# An antibody Fv against actinodefensin-associated protein B

Our target is actinodefensin-associated protein B, from an unclassified Streptomyces.

Target sequence: MTTTPSTTPPPLPQLPPPGTPLRLGERVTLTPLPFGGAVLAAGSSLAVSDCGERDAEILGRLLGVGVPPPEAGAPVARFTAQLIAAGWLVPDRSS

Starting Fv, numbered sequentially along each chain: VH: EVQLVESGGGLVQPGGSLRLSCAASGFTDDDMATHWVRQAPGKGLEWVGLINPGLRTIIYDPKFQDRATISADNSKNTAYLQMNSLRAEDTAVYYCARSPLQVIGYWGQGTLVTVSS VL: DIQMTQSPSSLSASVGDRVTITCRASRDVNNLLNWYQQKPGKAPKVLIYYADNLAEGVPSRFSGSGSGTDYTLTISSLQPEDFATYYCLQAYSIFRTFGQGTKVEIK

Structure prediction before any mutation:
Amino acid sequence: MTTTPSTTPPPLPQLPPPGTPLRLGERVTLTPLPFGGAVLAAGSSLAVSDCGERDAEILGRLLGVGVPPPEAGAPVARFTAQLIAAGWLVPDRSS
Amino acid sequence: EVQLVESGGGLVQPGGSLRLSCAASGFTDDDMATHWVRQAPGKGLEWVGLINPGLRTIIYDPKFQDRATISADNSKNTAYLQMNSLRAEDTAVYYCARSPLQVIGYWGQGTLVTVSS
Amino acid sequence: DIQMTQSPSSLSASVGDRVTITCRASRDVNNLLNWYQQKPGKAPKVLIYYADNLAEGVPSRFSGSGSGTDYTLTISSLQPEDFATYYCLQAYSIFRTFGQGTKVEIK
Repeated sequence: MTTTPSTTPPPLPQLPPPGTPLRLGERVTLTPLPFGGAVLAAGSSLAVSDCGERDAEILGRLLGVGVPPPEAGAPVARFTAQLIAAGWLVPDRSS
Repeated sequence: EVQLVESGGGLVQPGGSLRLSCAASGFTDDDMATHWVRQAPGKGLEWVGLINPGLRTIIYDPKFQDRATISADNSKNTAYLQMNSLRAEDTAVYYCARSPLQVIGYWGQGTLVTVSS
Repeated sequence: DIQMTQSPSSLSASVGDRVTITCRASRDVNNLLNWYQQKPGKAPKVLIYYADNLAEGVPSRFSGSGSGTDYTLTISSLQPEDFATYYCLQAYSIFRTFGQGTKVEIK
């Protein structure tokens, strides 16, 4: 049993532990593009975001492996947090 | 330390436009979404949309899609809301807010827009 | 998209009372449900995030519970400063939605 050491919870959330599953948000679709990259869309294209080739590769890995480990680096962590904040990705909160 | 300040409110005639600014200070990251939320007098909170400049993502509640434009100028740490074809029902306090992950946790003080002849 | 319905729309209670406010989503929101307090003339303030996490600086008399479509905000012993309107917000959908609000008045 681990003691909860914090006397105050973090004021706002942080990324879940590495490996936490990530999925596309409610009614979000991901469409790969013929020449590389991908498009995220929601609400029958009411919301759309383009991804370049590198971002699409990272996104694919996030959907396959979940929240990245620290050794993936700060830019990957920032991109993950941005995707979650916008609503493109949703971490599993059921556990 | 962190602060969000809305500006640009005031009296507007029906059919006119508003352009509101949300100046951010004290934030060290750009991994948050910036939201616009409004509240008509005596009514509840209504989500208008968000911008995440790092992703070039802009999302609107569908009821505002035709009339609203959200934008940002990262060099000024400022987000904007423009709405056109204003009606009396657009009278509200307009808030900007920021969300780390899915939690809209930082709020400005709001700016009042009154749409009246 | 996802509709949020709060109950009750308003209530009156005495200092020391236990107050319960519920929020029902039209679909499962996977605990991505936040609670806000708003006092007259002020911006909203987050109380609870992810259904049951107490935000920093919020008194421990506030708590959140629930899952799926049904969520509850509880004030264990109402204080005079808790006179406010309370809102839930779902952030499971990319299109966020607030509940219509619950006004808490002190008798």

None of these binders was made or tested, so every structure and outcome here is a prediction.

## The VH loops at the target's helix

Let's begin with VH L50V, in CDR-H2, where the leucine rested against target A86. Modeling suggested that the binder lost much of its affinity. Valine made no lasting contact with the target, probably because it is a carbon too short to reach such a small side chain. The starting design remained our baseline.

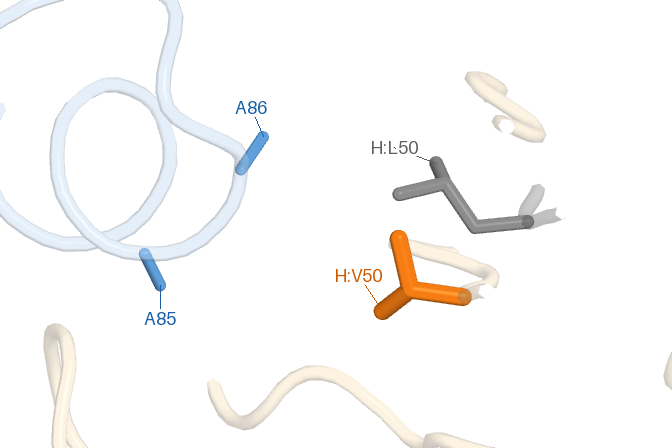
VH L50V near target A85 and A86, with the old side chain in gray, the new one in orange and the target's residues in blue. Throughout, dashed lines are the polar contacts of just the one model drawn; only those that persist from model to model count as bonds in the text.

Next came VH Q102E, in CDR-H3, where the glutamine lay against target I84. Predicted affinity turned out higher. Glutamate kept that contact and added a salt bridge to target R93, while VL R27 no longer sat close to the like-charged target R27. The likely benefit was a complementary charge on a side chain of nearly the same shape. This mutant became the baseline.

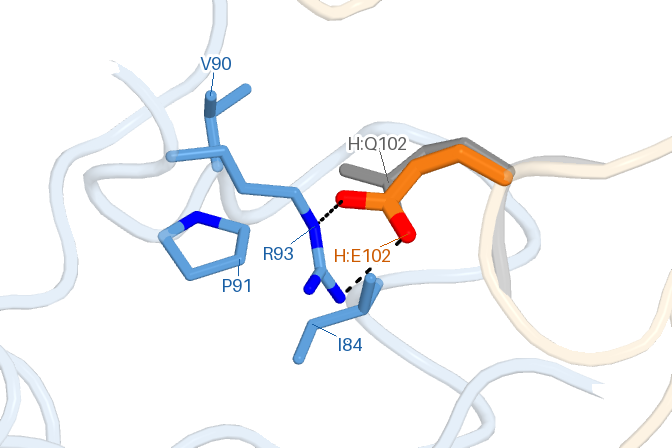
VH Q102E with target I84, V90, P91 and R93.

Staying at that position, VH E102D shortened the side chain that touched target I84 and paired with R93. The consequence was greatly weakened binding in the model. Aspartate still met I84, but the salt bridge was gone, so charge apparently helped only with enough length to deliver it. We kept the glutamate.

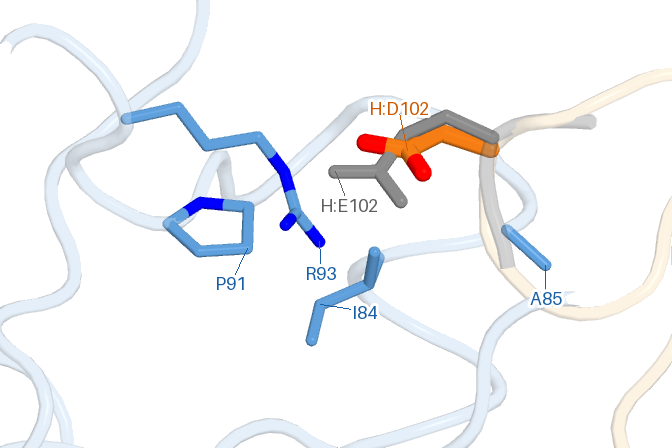
VH E102D with target I84, A85, P91 and R93.

## The VL loops, from the helix end to the tail

VL R96Q replaced a CDR-L3 arginine that hydrogen-bonded to the backbone of target A85 and A86. The predicted interaction suffered badly. The mutant could not be placed reliably on the target, so we cannot describe its contacts. Free carbonyls at the end of a helix welcome a positively charged donor, and the shorter, neutral glutamine was plausibly a poor stand-in.

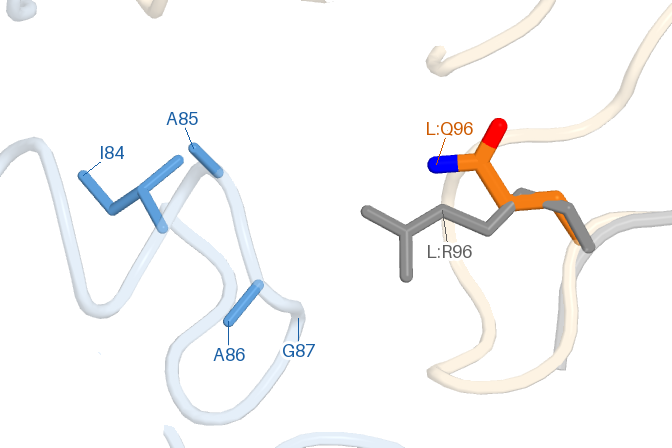
VL R96Q, laid onto the earlier design's pose, with target I84, A85, A86 and G87.

In the same loop, VL I94V trimmed a residue that nestled against target A42, G87 and W88. This left the modeled complex about as stable as before. Valine gave up A42 but held G87 and W88, suggesting that the extra carbon mattered little. The baseline kept its isoleucine.

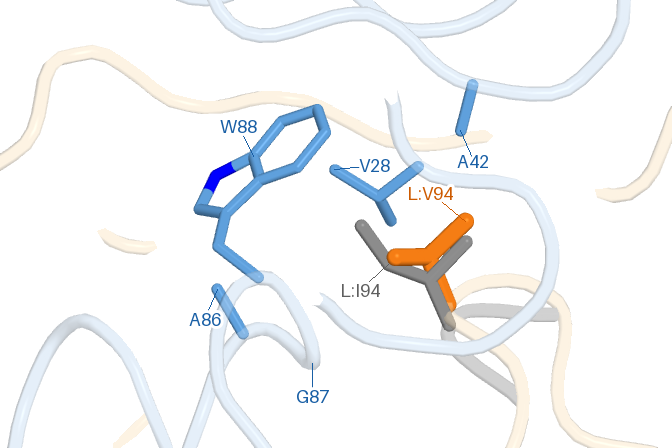
VL I94V with target V28, A42, A86, G87 and W88.

Over in CDR-L1, VL N31E changed an asparagine that hydrogen-bonded to the backbone of target R93. Modeling suggested a large loss of affinity. Glutamate only grazed R93, and farther away, VH contacts with target L46, A47 and S49 dropped out. Why wouldn't an acid suit a neighboring arginine? The original partner was the backbone, and a carboxylate cannot donate a hydrogen bond as an amide can, which may explain the loss.

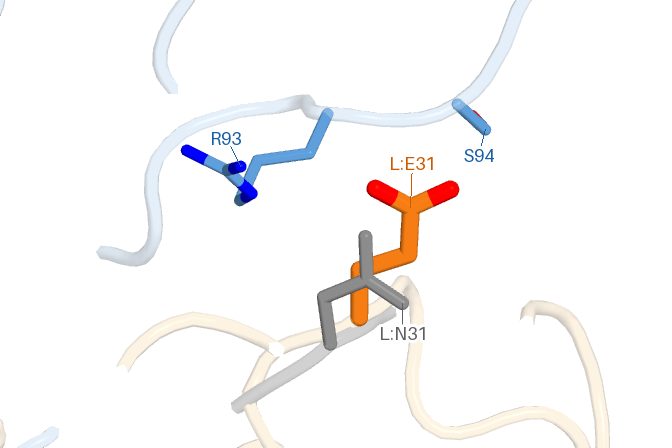
VL N31E with target R93 and S94.

## CDR-H1 and CDR-L1

VH D31T altered a CDR-H1 aspartate that leaned on target A81. Computed affinity came out higher. Threonine fitted against target R78, A81 and Q82, although neighboring VH D30 lost its backbone hydrogen bond to Q82. A branched, uncharged side chain presumably covered this face of the helix better, with a smaller cost for shedding water. The new baseline carried VH Q102E + D31T.

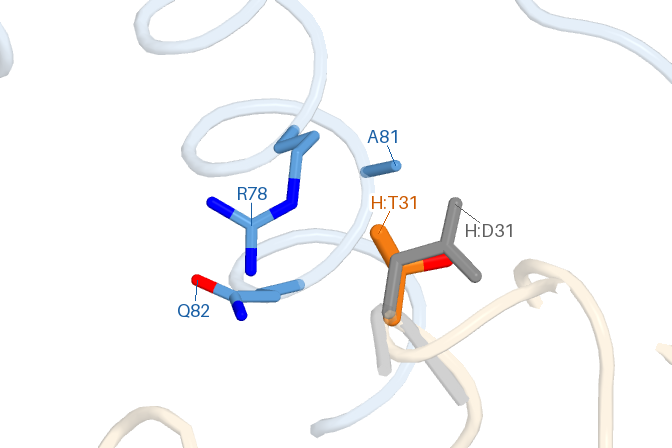
VH D31T with target R78, A81 and Q82.

VL N30D put an acid in place of the other CDR-L1 asparagine bonded to the backbone of target R93. The predicted consequence was weaker binding. Aspartate found a salt bridge with target R23, but both it and VL N31 let go of the R93 backbone. The new ion pair apparently did not repay those hydrogen bonds, and the asparagine stayed.

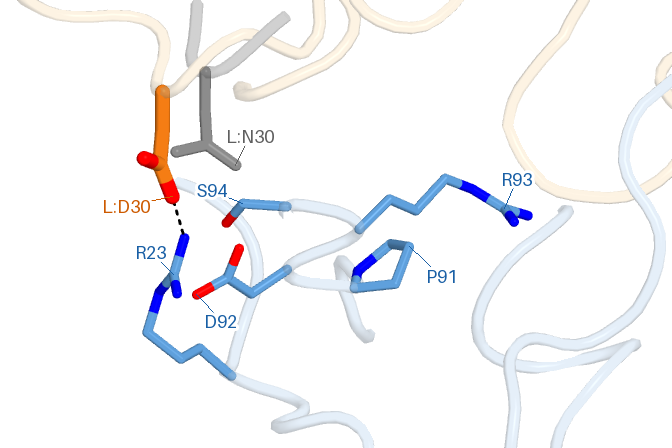
VL N30D with target R23, P91, D92, R93 and S94.

## Along CDR-H2 and CDR-H3

VH G54P placed a rigid ring in CDR-H2, where glycine had just brushed target Q82. The modeled interaction was essentially unaffected. Proline settled against Q82, so there seemed to be room for it, but an added contact need not bring a gain. The baseline stood.

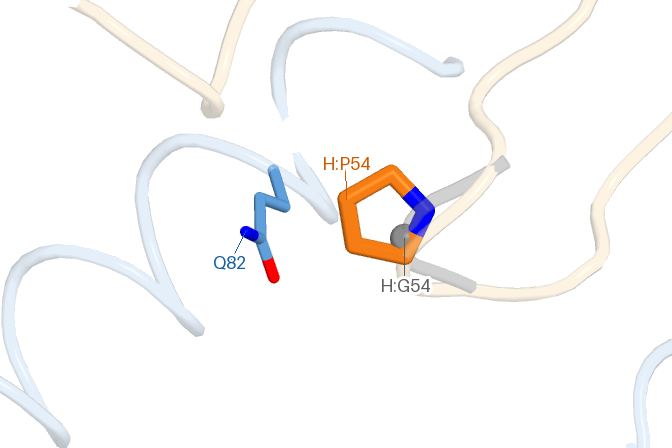
VH G54P with target Q82.

Next door, VH L55N replaced a leucine that lay against target F79, Q82 and L83 and made a backbone hydrogen bond to S49. The substitution strongly destabilized the predicted complex. Asparagine lost those interactions and only skimmed target S49 and W88. Although similar in size to leucine, its polar amide was probably ill suited to this largely hydrophobic patch.

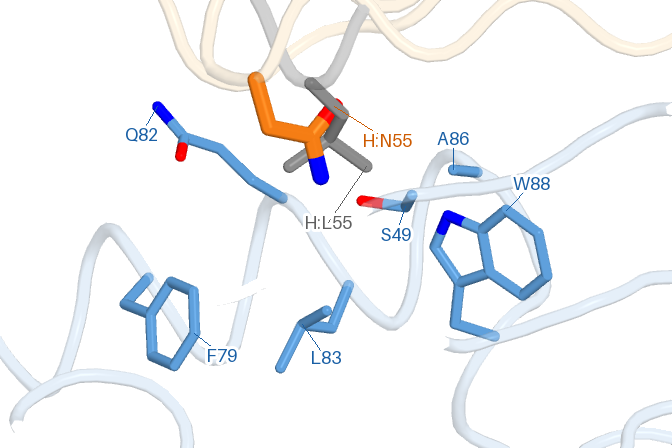
VH L55N with target S49, F79, Q82, L83, A86 and W88.

VH G105A added a methyl group in CDR-H3, at a position with no persistent target contact. Modeling suggested that the binder retained its affinity. Alanine did not engage the target either, and the hydrogen bond from VH T57 to target S49 disappeared without evident cost. We stayed with glycine.

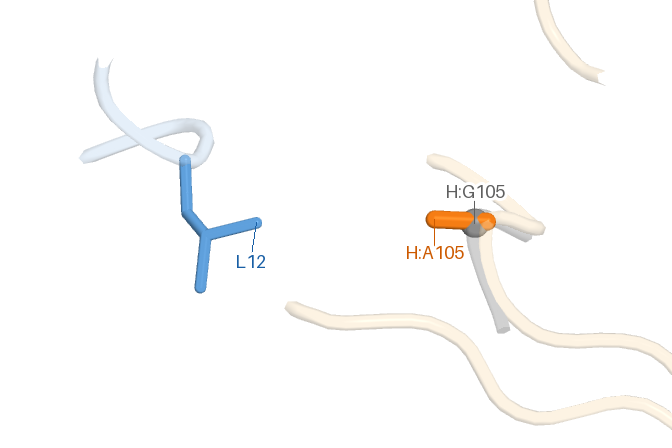
VH G105A with target L12.

## Across the VL surface

VL F95D exchanged an aromatic ring in CDR-L3, which covered target A42, G43 and L46, for a small acid. Predicted affinity turned out roughly unchanged. Aspartate had no stable contact, and VL R96 lost its hydrogen bond to target A86. Meanwhile, VH Q65 bonded to the backbone of target S45, and VH E102 reached target P91. Those gains may have compensated, though the contacts do not settle it. The substitution was not carried forward.

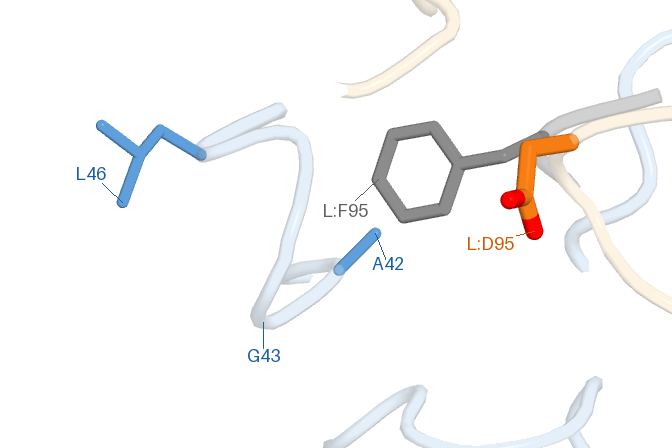
VL F95D with target A42, G43 and L46.

VL E56N removed a charge from CDR-L2, where glutamate made glancing contact with target P9 and P10. The consequence in the model was preserved binding. Asparagine rested on P9, while VH T57 lost its bond to target S49 and VH P62 left target L46. These prolines offer no charged partner, which may be why the charge mattered little. The baseline did not change.

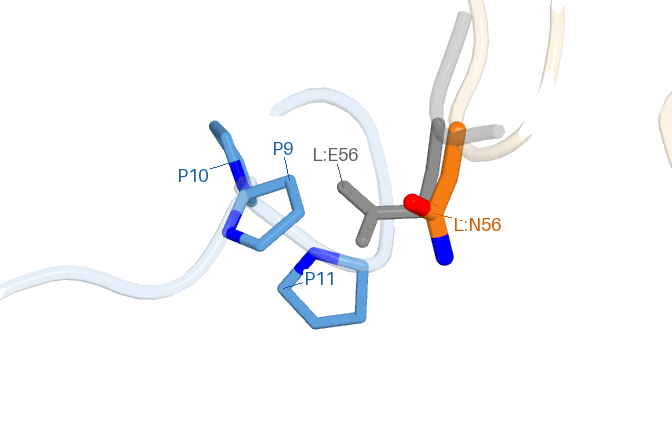
VL E56N with target P9, P10 and P11.

VL R27K swapped one basic residue for another in CDR-L1, where arginine formed a salt bridge with target E26. The computed interaction was about as favorable as before. Lysine kept the bridge and also lay against E26, while VL N30 and N31 picked up contacts with target S94. Either positive side chain seemed to serve, and arginine remained in the baseline.

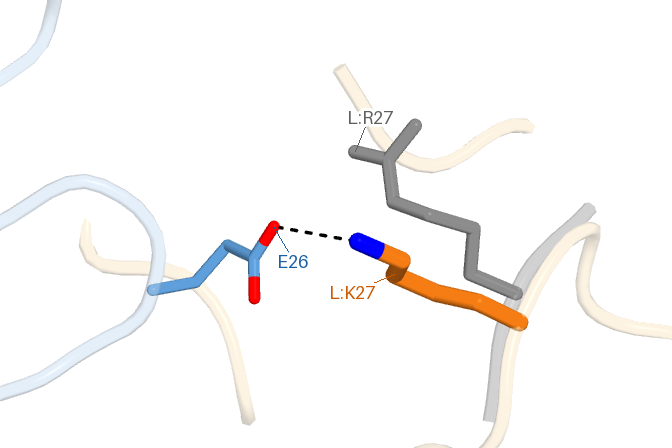
VL R27K with target E26.

## CDR-H1 and CDR-H2 beside the helix and strand

VH A33F put a large ring in CDR-H1, where alanine sat against target A85. The predicted complex was greatly destabilized. Phenylalanine touched target Q82, A85 and A86, but look at its neighbors: VH L50 lost A86, VH N52 lost its hydrogen bond to the Q82 backbone, and VH I59 lost W88. The ring most likely wedged apart surfaces that already fitted closely.

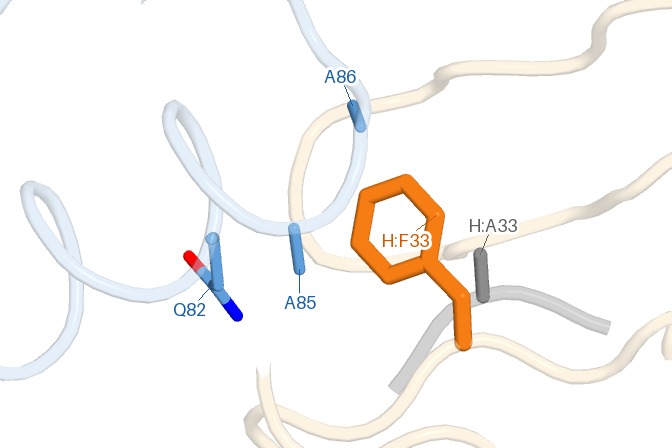
VH A33F with target Q82, A85 and A86.

VH R56P replaced a CDR-H2 arginine that scarcely reached target S49. Modeling suggested that affinity held about level. The proline's backbone hydrogen-bonded to S49 while VH T57 stopped doing so, which looked like an even trade. We did not adopt it.

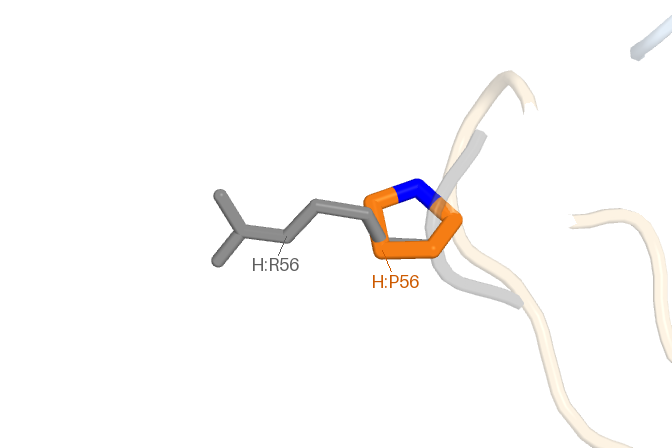
VH R56P, with no target residue close enough to be drawn.

## What this target asks of a binder

The best design was VH Q102E + D31T, with VL unchanged. It was predicted to bind better than the starting Fv, and its interface was modeled with confidence.

Final sequence: VH: EVQLVESGGGLVQPGGSLRLSCAASGFTDDTMATHWVRQAPGKGLEWVGLINPGLRTIIYDPKFQDRATISADNSKNTAYLQMNSLRAEDTAVYYCARSPLEVIGYWGQGTLVTVSS VL: DIQMTQSPSSLSASVGDRVTITCRASRDVNNLLNWYQQKPGKAPKVLIYYADNLAEGVPSRFSGSGSGTDYTLTISSLQPEDFATYYCLQAYSIFRTFGQGTKVEIK

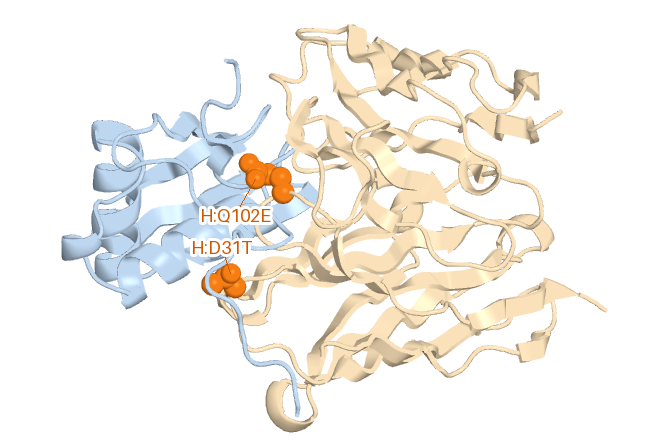
The whole final complex, with the target in pale blue, the binder in pale orange and the side chains that differ from the start as orange spheres.

So what did the predictions favor? Above all, a close fit around the target's helix from R78 to A86. That meant threonine at VH 31, a small residue at VH 33, and leucines at VH 50 and 55, the first to reach target A86 and the second to cover F79 and L83. Arginine at VL 96 secured the backbone at the helix end. CDR-H3 also lay along target P13 to L15, although VH P100, L101 and V103 were never varied.

The other anchor was target R93, where the models favored glutamate at VH 102 for the side chain and asparagines at VL 30 and 31 for the backbone. They were more forgiving at VH 54, 56 and 105 and at VL 27, 56, 94 and 95, at least for the substitutions tried.

The predictions argued against shortening VH 50 or 102, adding bulk at VH 33, making VH 55 polar, giving up the arginine at VL 96, or putting acids at VL 30 and 31. A new contact was worth having only if it spared the important ones already in place.